Designing a minibinder against mite cytochrome b-c1 complex subunit 7

The target is cytochrome b-c1 complex subunit 7 from the house dust mite Dermatophagoides pteronyssinus. Its site spans helices and loops bearing aromatic and charged side chains.

Target sequence: MVHLTKTLRFINNPGFRKFYYGLQGYNKYGLYYDDFYDYTDPAHLEAVRRLPPDLYDQHTYRVIRASQLEITKQFLPKEQWPSYEEDMDKGRFLTPYLDEVMKEKKEKEEWVNFLSKD

Starting 64-residue minibinder: SNELRKSILEAQLERLRIAILGAVDRAMEADSDEEDERTFKFLLKSIAAYLKVEKEKEEVERNQ

Here is the predicted structure of the unmutated complex.
């Protein structure tokens, strides 16, 4: 099924992406891009399991801090808001592990498909 | 305690609003059918959760 998400590639350009980052506003709570993962997706759960302890602990701290801010309807001081550039660098902390998990999943599927051709 | 419950529900709505907007952001980066499917599923789950929490908030407000 072709999803509406494929039509959104049309607007994938650096200027719009930075503008859209500002509209989302999650950086005002001190959150990064990869702090939003689908915990019901097995690939994401495995990627999180592989995180070095220091990255996992930092993620946990950011989520707890953001929850407190959201409940009290506050933002971090503006000086503490992650920039778009910081988010593109440090905020993609899960991506290497997710890529690794997806590569392994693809290799397993290729092996299974090879066996089933017989 | 209705005040605390309402505040918690409002915080959940804010987190879910961000998750929905973030799914759109991930869709702009999607470069495979598998990634598109994961992003679309996450978007639908987030919208469903948002609507459920909003309904719960309305029930709390109605019962005040």
């Amino acid at each position: 099924m072709v999803h509406l998400t494929k039509t959104l590639r049309f607007i994938n350009n650096p200027g719009f992406r930075k503008f859209y980052y500002g509209l989302q506003g999650y950086n005002k709570y001190g959150l990064y891009y990869d702090d939003f993962y689908d915990y019901t997706d097995p690939a994401h759960l495995e990627a999180v399991r592989r995180l070095p302890p220091d990255l996992y602990d930092q993620h946990t701290y950011r989520v707890i801090r953001a929850s407190q801010l959201e409940i009290t309807k506050q933002f971090l001081p503006k000086e503490q808001w992650p920039s778009y550039e910081e988010d593109m660098d440090k905020g993609r902390f899960l991506t290497p592990y997710l890529d690794e998990v997806m590569k392994e999943k693809k290799e397993k599927e290729e092996w299974v498909n090879f066996l089933s051709k017989d | 305690s209705n005040e605390l419950r309402k505040s918690i529900l409002e915080a959940q709505l804010e987190r879910l609003r961000i998750a929905i907007l973030g799914a759109v952001d991930r869709a702009m980066e999607a470069d495979s059918d598998e990634e598109d499917e994961r992003t679309f599923k996450f978007l639908l789950k987030s919208i469903a959760a948002y609507l459920k929490v909003e309904k719960e908030k309305e029930e709390v407000e109605r019962n005040q």

However plausible, all structures and binding outcomes here are computed, not measured. Replaced residues are the binder's, and the partners they touch are the target's.

1. Problem: The starting design takes threonine in place of Glu14 (first helix), tryptophan in place of Arg38 and lysine in place of Phe42 (second helix). The originals touch Tyr29, Asp41 and Asp38, respectively. Is predicted binding stronger, weaker or unchanged? Solution: Far weaker. No reliable bound structure emerges, and no single replacement can be blamed. The start remains the running best.

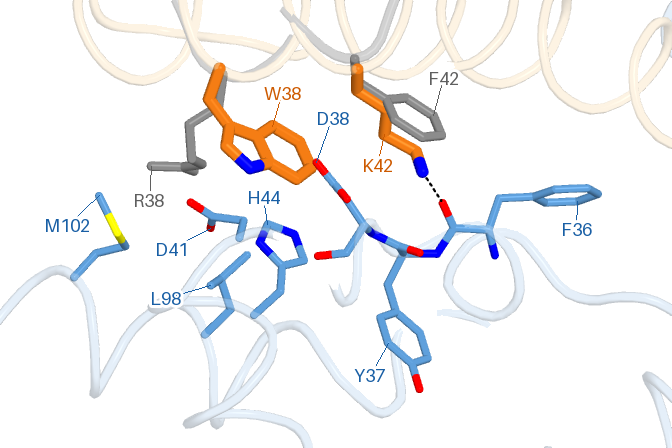
Replacements at 38 and 42 near target Asp38 and Asp41, with old side chains gray, new ones orange and target residues blue. The close-ups each come from a single predicted structure, whose polar contacts are dashed; the text goes by what most predictions agree on, which may be fewer bonds.

2. Problem: Could you tell me whether tryptophan in place of Phe42, which rests against Asp38, improves or spoils predicted binding? Solution: It improves it slightly and is kept. The larger ring also reaches Phe36 and Tyr37, probably covering that loop better.

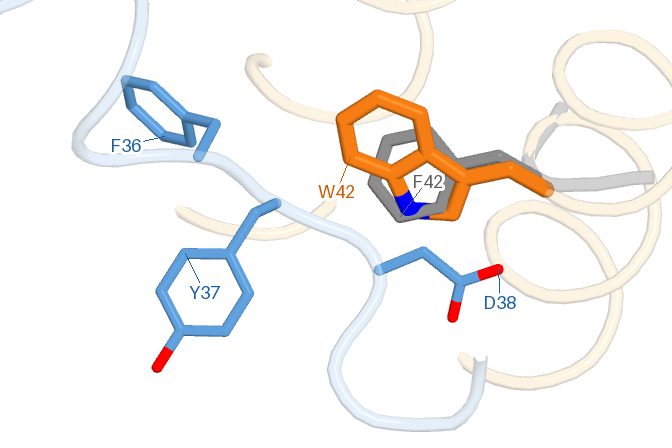
Tryptophan in place of Phe42, beside target Phe36, Tyr37 and Asp38.

3. Problem: Is tyrosine in place of Trp42, which spans that loop, predicted to strengthen or weaken binding? Solution: Neither, so tryptophan stays. Tyrosine touches only Asp38, suggesting that the extra reach is worth little.

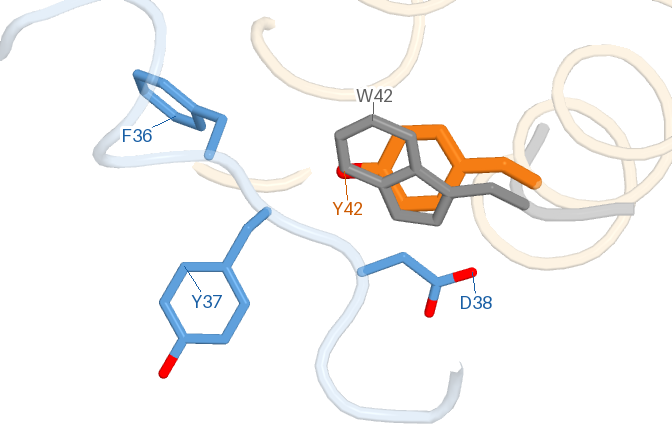
Tyrosine in place of Trp42, beside target Phe36, Tyr37 and Asp38.

4. Problem: Take leucine in place of Met28, a first-helix residue touching Leu8, Phe16, Tyr20 and their neighbours, and valine in place of second-helix Asp36, which grazes Val2 and Thr5. What is the predicted consequence? Solution: Probably reduced binding, so neither is kept. Valine reaches Leu4 and Leu8, but leucine loses Tyr20 and binder Trp42 loses Phe36 and Tyr37, perhaps outweighing that gain.

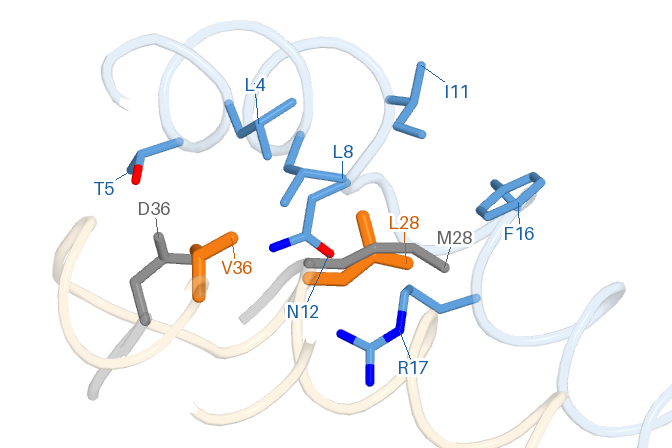
Replacements at 28 and 36, near target Leu4, Leu8 and Phe16.

5. Problem: Consider valine in place of Gly22, phenylalanine in place of Met28 and arginine in place of Lys45. First-helix Gly22 hydrogen-bonds through its backbone to Gln24, Met28 sits as before, and second-helix Lys45 engages Asp38 and Thr40. Should we expect binding to change? Solution: Yes, for the better in the prediction, and all three carry forward. Valine adds contact with Tyr26, Tyr33 and Phe36, plausibly burying aromatic surface, while the others largely keep their partners. This trial alone cannot divide the credit.

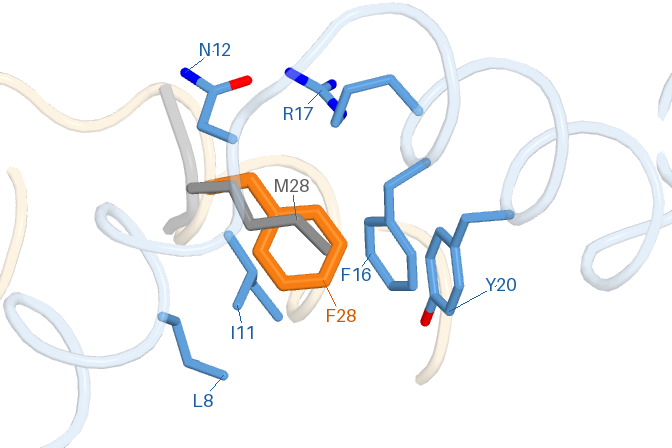
Phenylalanine in place of Met28, near target Leu8, Phe16 and Tyr20.

6. Problem: Is glycine in place of Val22, which nestles among those rings, a predicted downgrade from the running best? Solution: Yes, a large one, so valine stays. The backbone bond to Gln24 survives but the ring contacts vanish. Valine's nonpolar bulk appears important, and glycine may also loosen the helix.

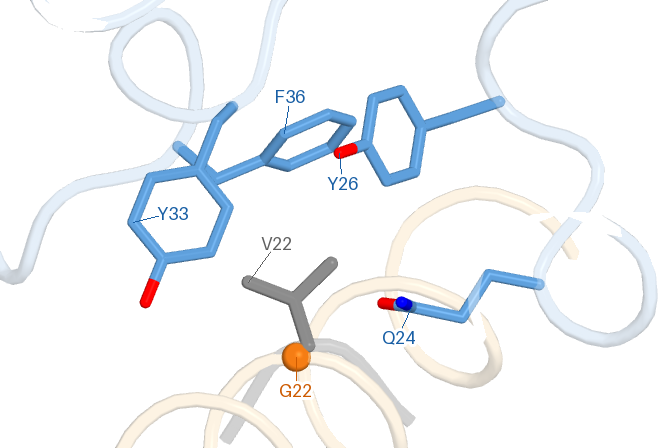
Glycine in place of Val22, near target Tyr26, Tyr33 and Phe36.

7. Problem: Try alanine in place of first-helix Ser7, which has no steady partner, and phenylalanine in place of Asp36, now bonding to Thr5 and Arg9. Which prediction fits: stronger, weaker or unchanged? Solution: Slightly stronger, and both are kept. Alanine only brushes Ile71 and phenylalanine Val2, so the contacts do not explain the gain.

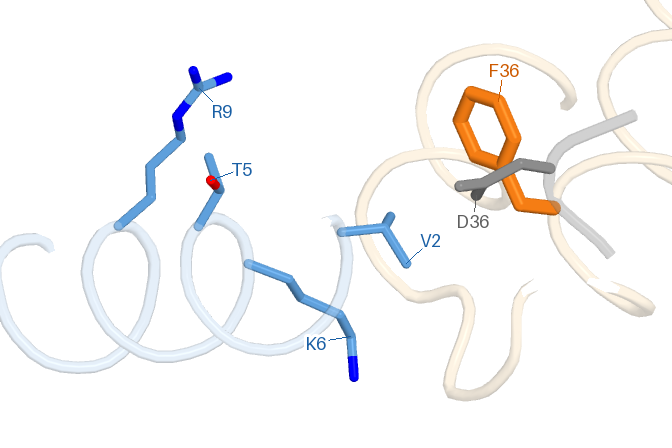
Phenylalanine in place of Asp36, near target Val2, Thr5 and Arg9.

8. Problem: On the first helix, Ala11 touches Glu70 and Ile71, while Arg15 meets Phe36, hydrogen-bonds to Ser67 and pairs with Glu70. Would you say arginine in place of Ala11, with phenylalanine in place of Arg15, improves or spoils predicted binding? Solution: It seems to do neither, and the pair is dropped. Arginine adds Ser67, and phenylalanine reaches Tyr29, Leu31 and Ala66. New packing may offset the lost salt bridge.

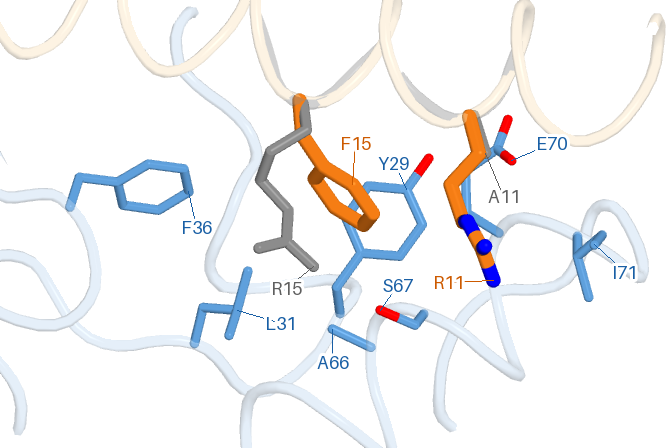
Replacements at 11 and 15, near target Tyr29, Ser67 and Glu70.

9. Problem: Take proline in place of Asp25, aspartate in place of Glu29 and isoleucine in place of Thr39. First-helix Asp25 and Glu29 both pair with Arg17, Asp25 also meets Tyr20, Gln24 and Tyr33, and second-helix Thr39 has no steady partner. Does predicted binding strengthen or weaken? Solution: Neither, so none is kept. Proline retains only Tyr20, aspartate still pairs with Arg17, and isoleucine stays free. Asp25's polar bonds may be dispensable.

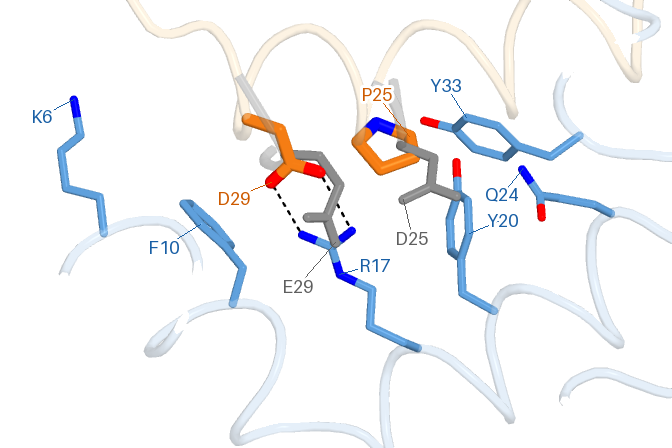
Replacements at 25 and 29, near target Arg17, Tyr20 and Tyr33.

10. Problem: How would you summarise the effect of asparagine in place of Asp31, a loop residue skimming Lys6? Solution: Essentially unaltered predicted binding, so aspartate stays. Asparagine hydrogen-bonds to Arg9, perhaps too exposed to water to matter.

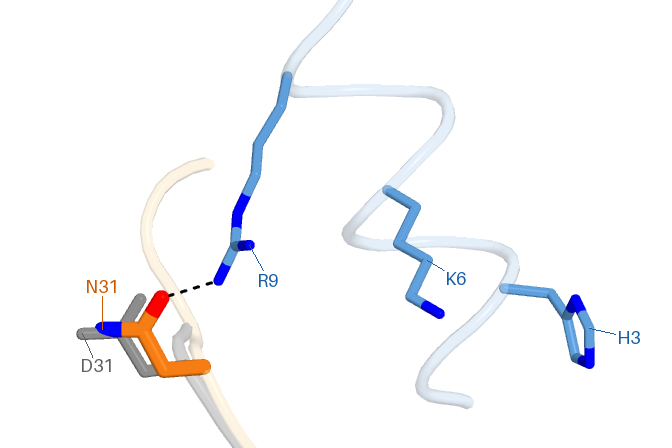
Asparagine in place of Asp31, near target Lys6 and Arg9.

11. Problem: Consider leucine in place of Ala27, phenylalanine in place of Trp42 and lysine in place of Arg45. First-helix Ala27 lacks a steady partner, Trp42 covers Phe36 through Asp38, and Arg45 holds Asp38 and Thr40. Should we expect binding to stay intact? Solution: Yes, the prediction hardly moves, and the running best stands. Leucine grazes Thr5, phenylalanine keeps only Asp38, and lysine preserves both bonds, suggesting that either positive side chain serves.

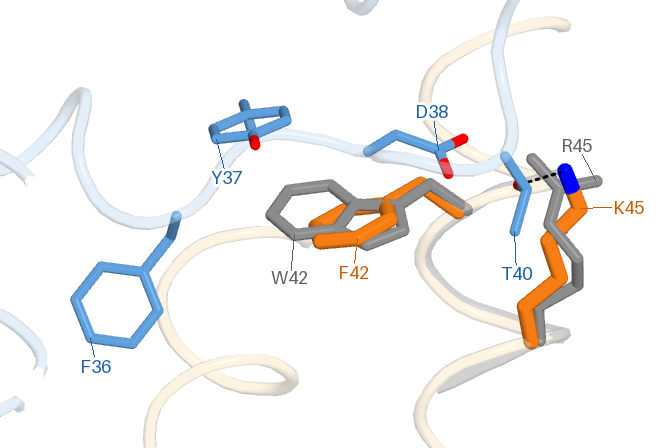
Replacements at 42 and 45, near target Asp38 and Thr40.

12. Problem: We would like to know whether arginine in place of Ala11 alone, against Glu70 and Ile71, is a downgrade. Solution: Yes, a predicted downgrade, so alanine stays. Arginine bonds to Ser67 and Glu70, but binder Arg15 loses its packing against Glu70. The two arginines may compete, which would fit the neutral result when position 15 is phenylalanine.

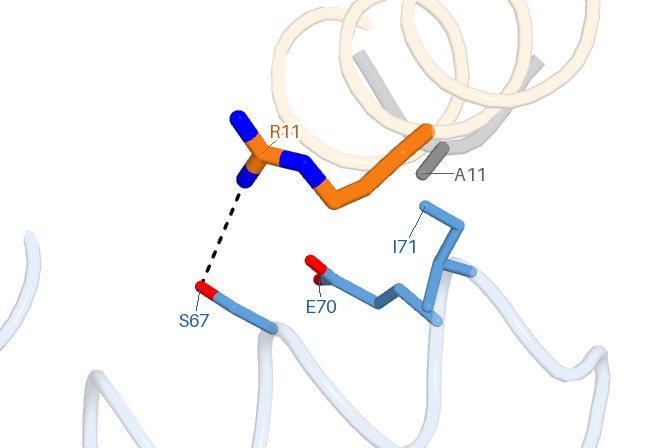
Arginine in place of Ala11, beside target Ser67, Glu70 and Ile71.

13. Problem: Try histidine in place of Ala7, tryptophan in place of Leu21 and histidine in place of Asp25. Along the first helix, Ala7 brushes Ile71, Leu21 lies against Tyr20 and Gln24, and Asp25 pairs with Arg17. Is the modelled binder stronger, weaker or unchanged? Solution: Far weaker, and all are dropped. His7 makes scant contact and tryptophan adds Leu23, but target Arg17 loses its salt bridges to both positions 25 and 29. That loss, or crowding by the rings, may be responsible.

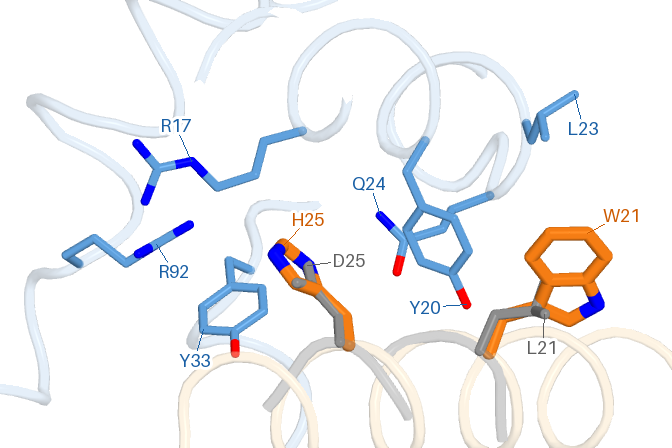
Replacements at 21 and 25, near target Arg17, Tyr20 and Leu23.

14. Problem: Take glutamine in place of Glu10, lysine in place of Ile18 and threonine in place of Phe28, all on the first helix. Glu10 pairs with Lys73, Ile18 touches Tyr26, Tyr29 and Phe36, and Phe28 now only skims Arg9. Could you say whether this improves or spoils predicted binding? Solution: It spoils it, and none is kept. Glutamine loses Lys73, threonine touches Ile11, and lysine reaches Glu70 from among the rings. Burying its charge may be costly, though the cause is not isolated.

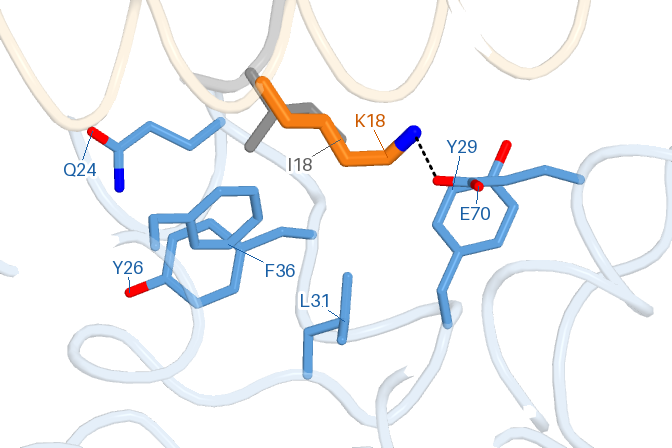
Lysine in place of Ile18, near target Tyr26, Tyr29, Phe36 and Glu70.

15. Problem: Is tyrosine in place of Arg45, which bonds to Asp38 and Thr40, predicted to strengthen or weaken binding? Solution: Predicted to weaken it, so arginine stays. Tyrosine hydrogen-bonds to Tyr39 and leans on Thr40, apparently a poor exchange for the salt bridge.

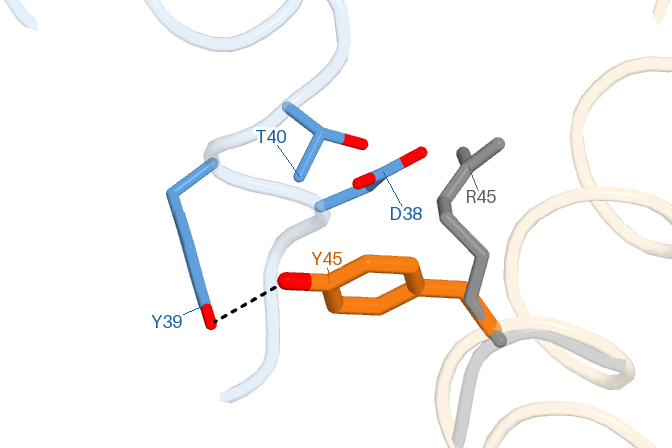
Tyrosine in place of Arg45, beside target Asp38, Tyr39 and Thr40.

16. Problem: What is the consequence of phenylalanine in place of Glu14, which lies against Tyr29 and hydrogen-bonds to it? Solution: Greatly reduced predicted binding, so glutamate stays. The ring touches Tyr29 and Glu70 but cannot make that bond, and binder Glu10 and Ala11 lose their contacts, suggesting that this stretch of helix is displaced.

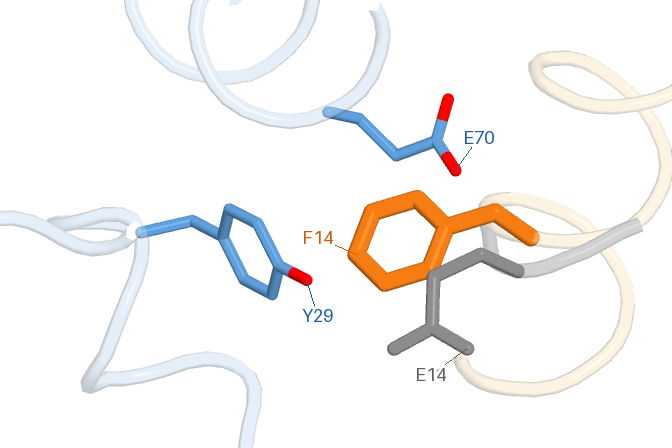
Phenylalanine in place of Glu14, beside target Tyr29 and Glu70.

17. Problem: Consider glutamate in place of second-helix Leu44, which has no steady partner, and lysine in place of Arg45, which holds Asp38 and Thr40. Should we expect binding to change? Solution: No, predicted binding stays about the same, and neither is kept. Glutamate finds no partner and lysine keeps both bonds, which likely explains the tolerance.

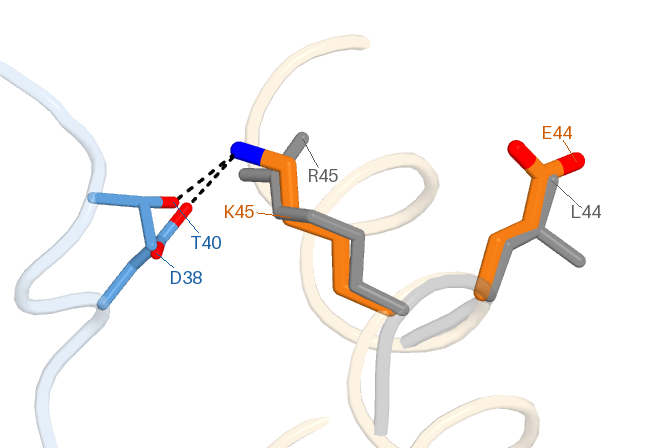
Replacements at 44 and 45, near target Asp38 and Thr40.

The overall best comes from trial 7. It carries Ala7, Val22, Phe28, Phe36, Trp42 and Arg45, has a confidently modelled interface, and is predicted to bind far better than the start.

Final sequence: SNELRKAILEAQLERLRIAILVAVDRAFEADSDEEFERTFKWLLRSIAAYLKVEKEKEEVERNQ

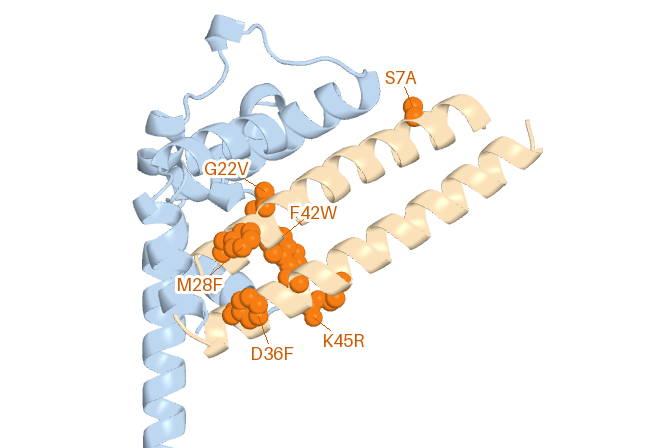
The final complex, with target pale blue, binder pale orange and side chains that differ from the start as orange spheres.

What does this target want? The predictions favor nonpolar side chains against its aromatic patch around Tyr26 and Phe36, most clearly binder Val22 and probably Ile18. Nearby, they favor a hydrogen-bonding glutamate at 14, a small residue at 11 while Arg15 is present, and possibly an acid at 25 or 29 for target Arg17. On the second helix, they favor arginine or lysine at 45 and an aromatic ring at 42, with at most a slight edge for tryptophan. They argue against glycine at 22, phenylalanine at 14, tyrosine at 45, arginines at both 11 and 15 and, less certainly, a charge at 18 or rings at both 21 and 25.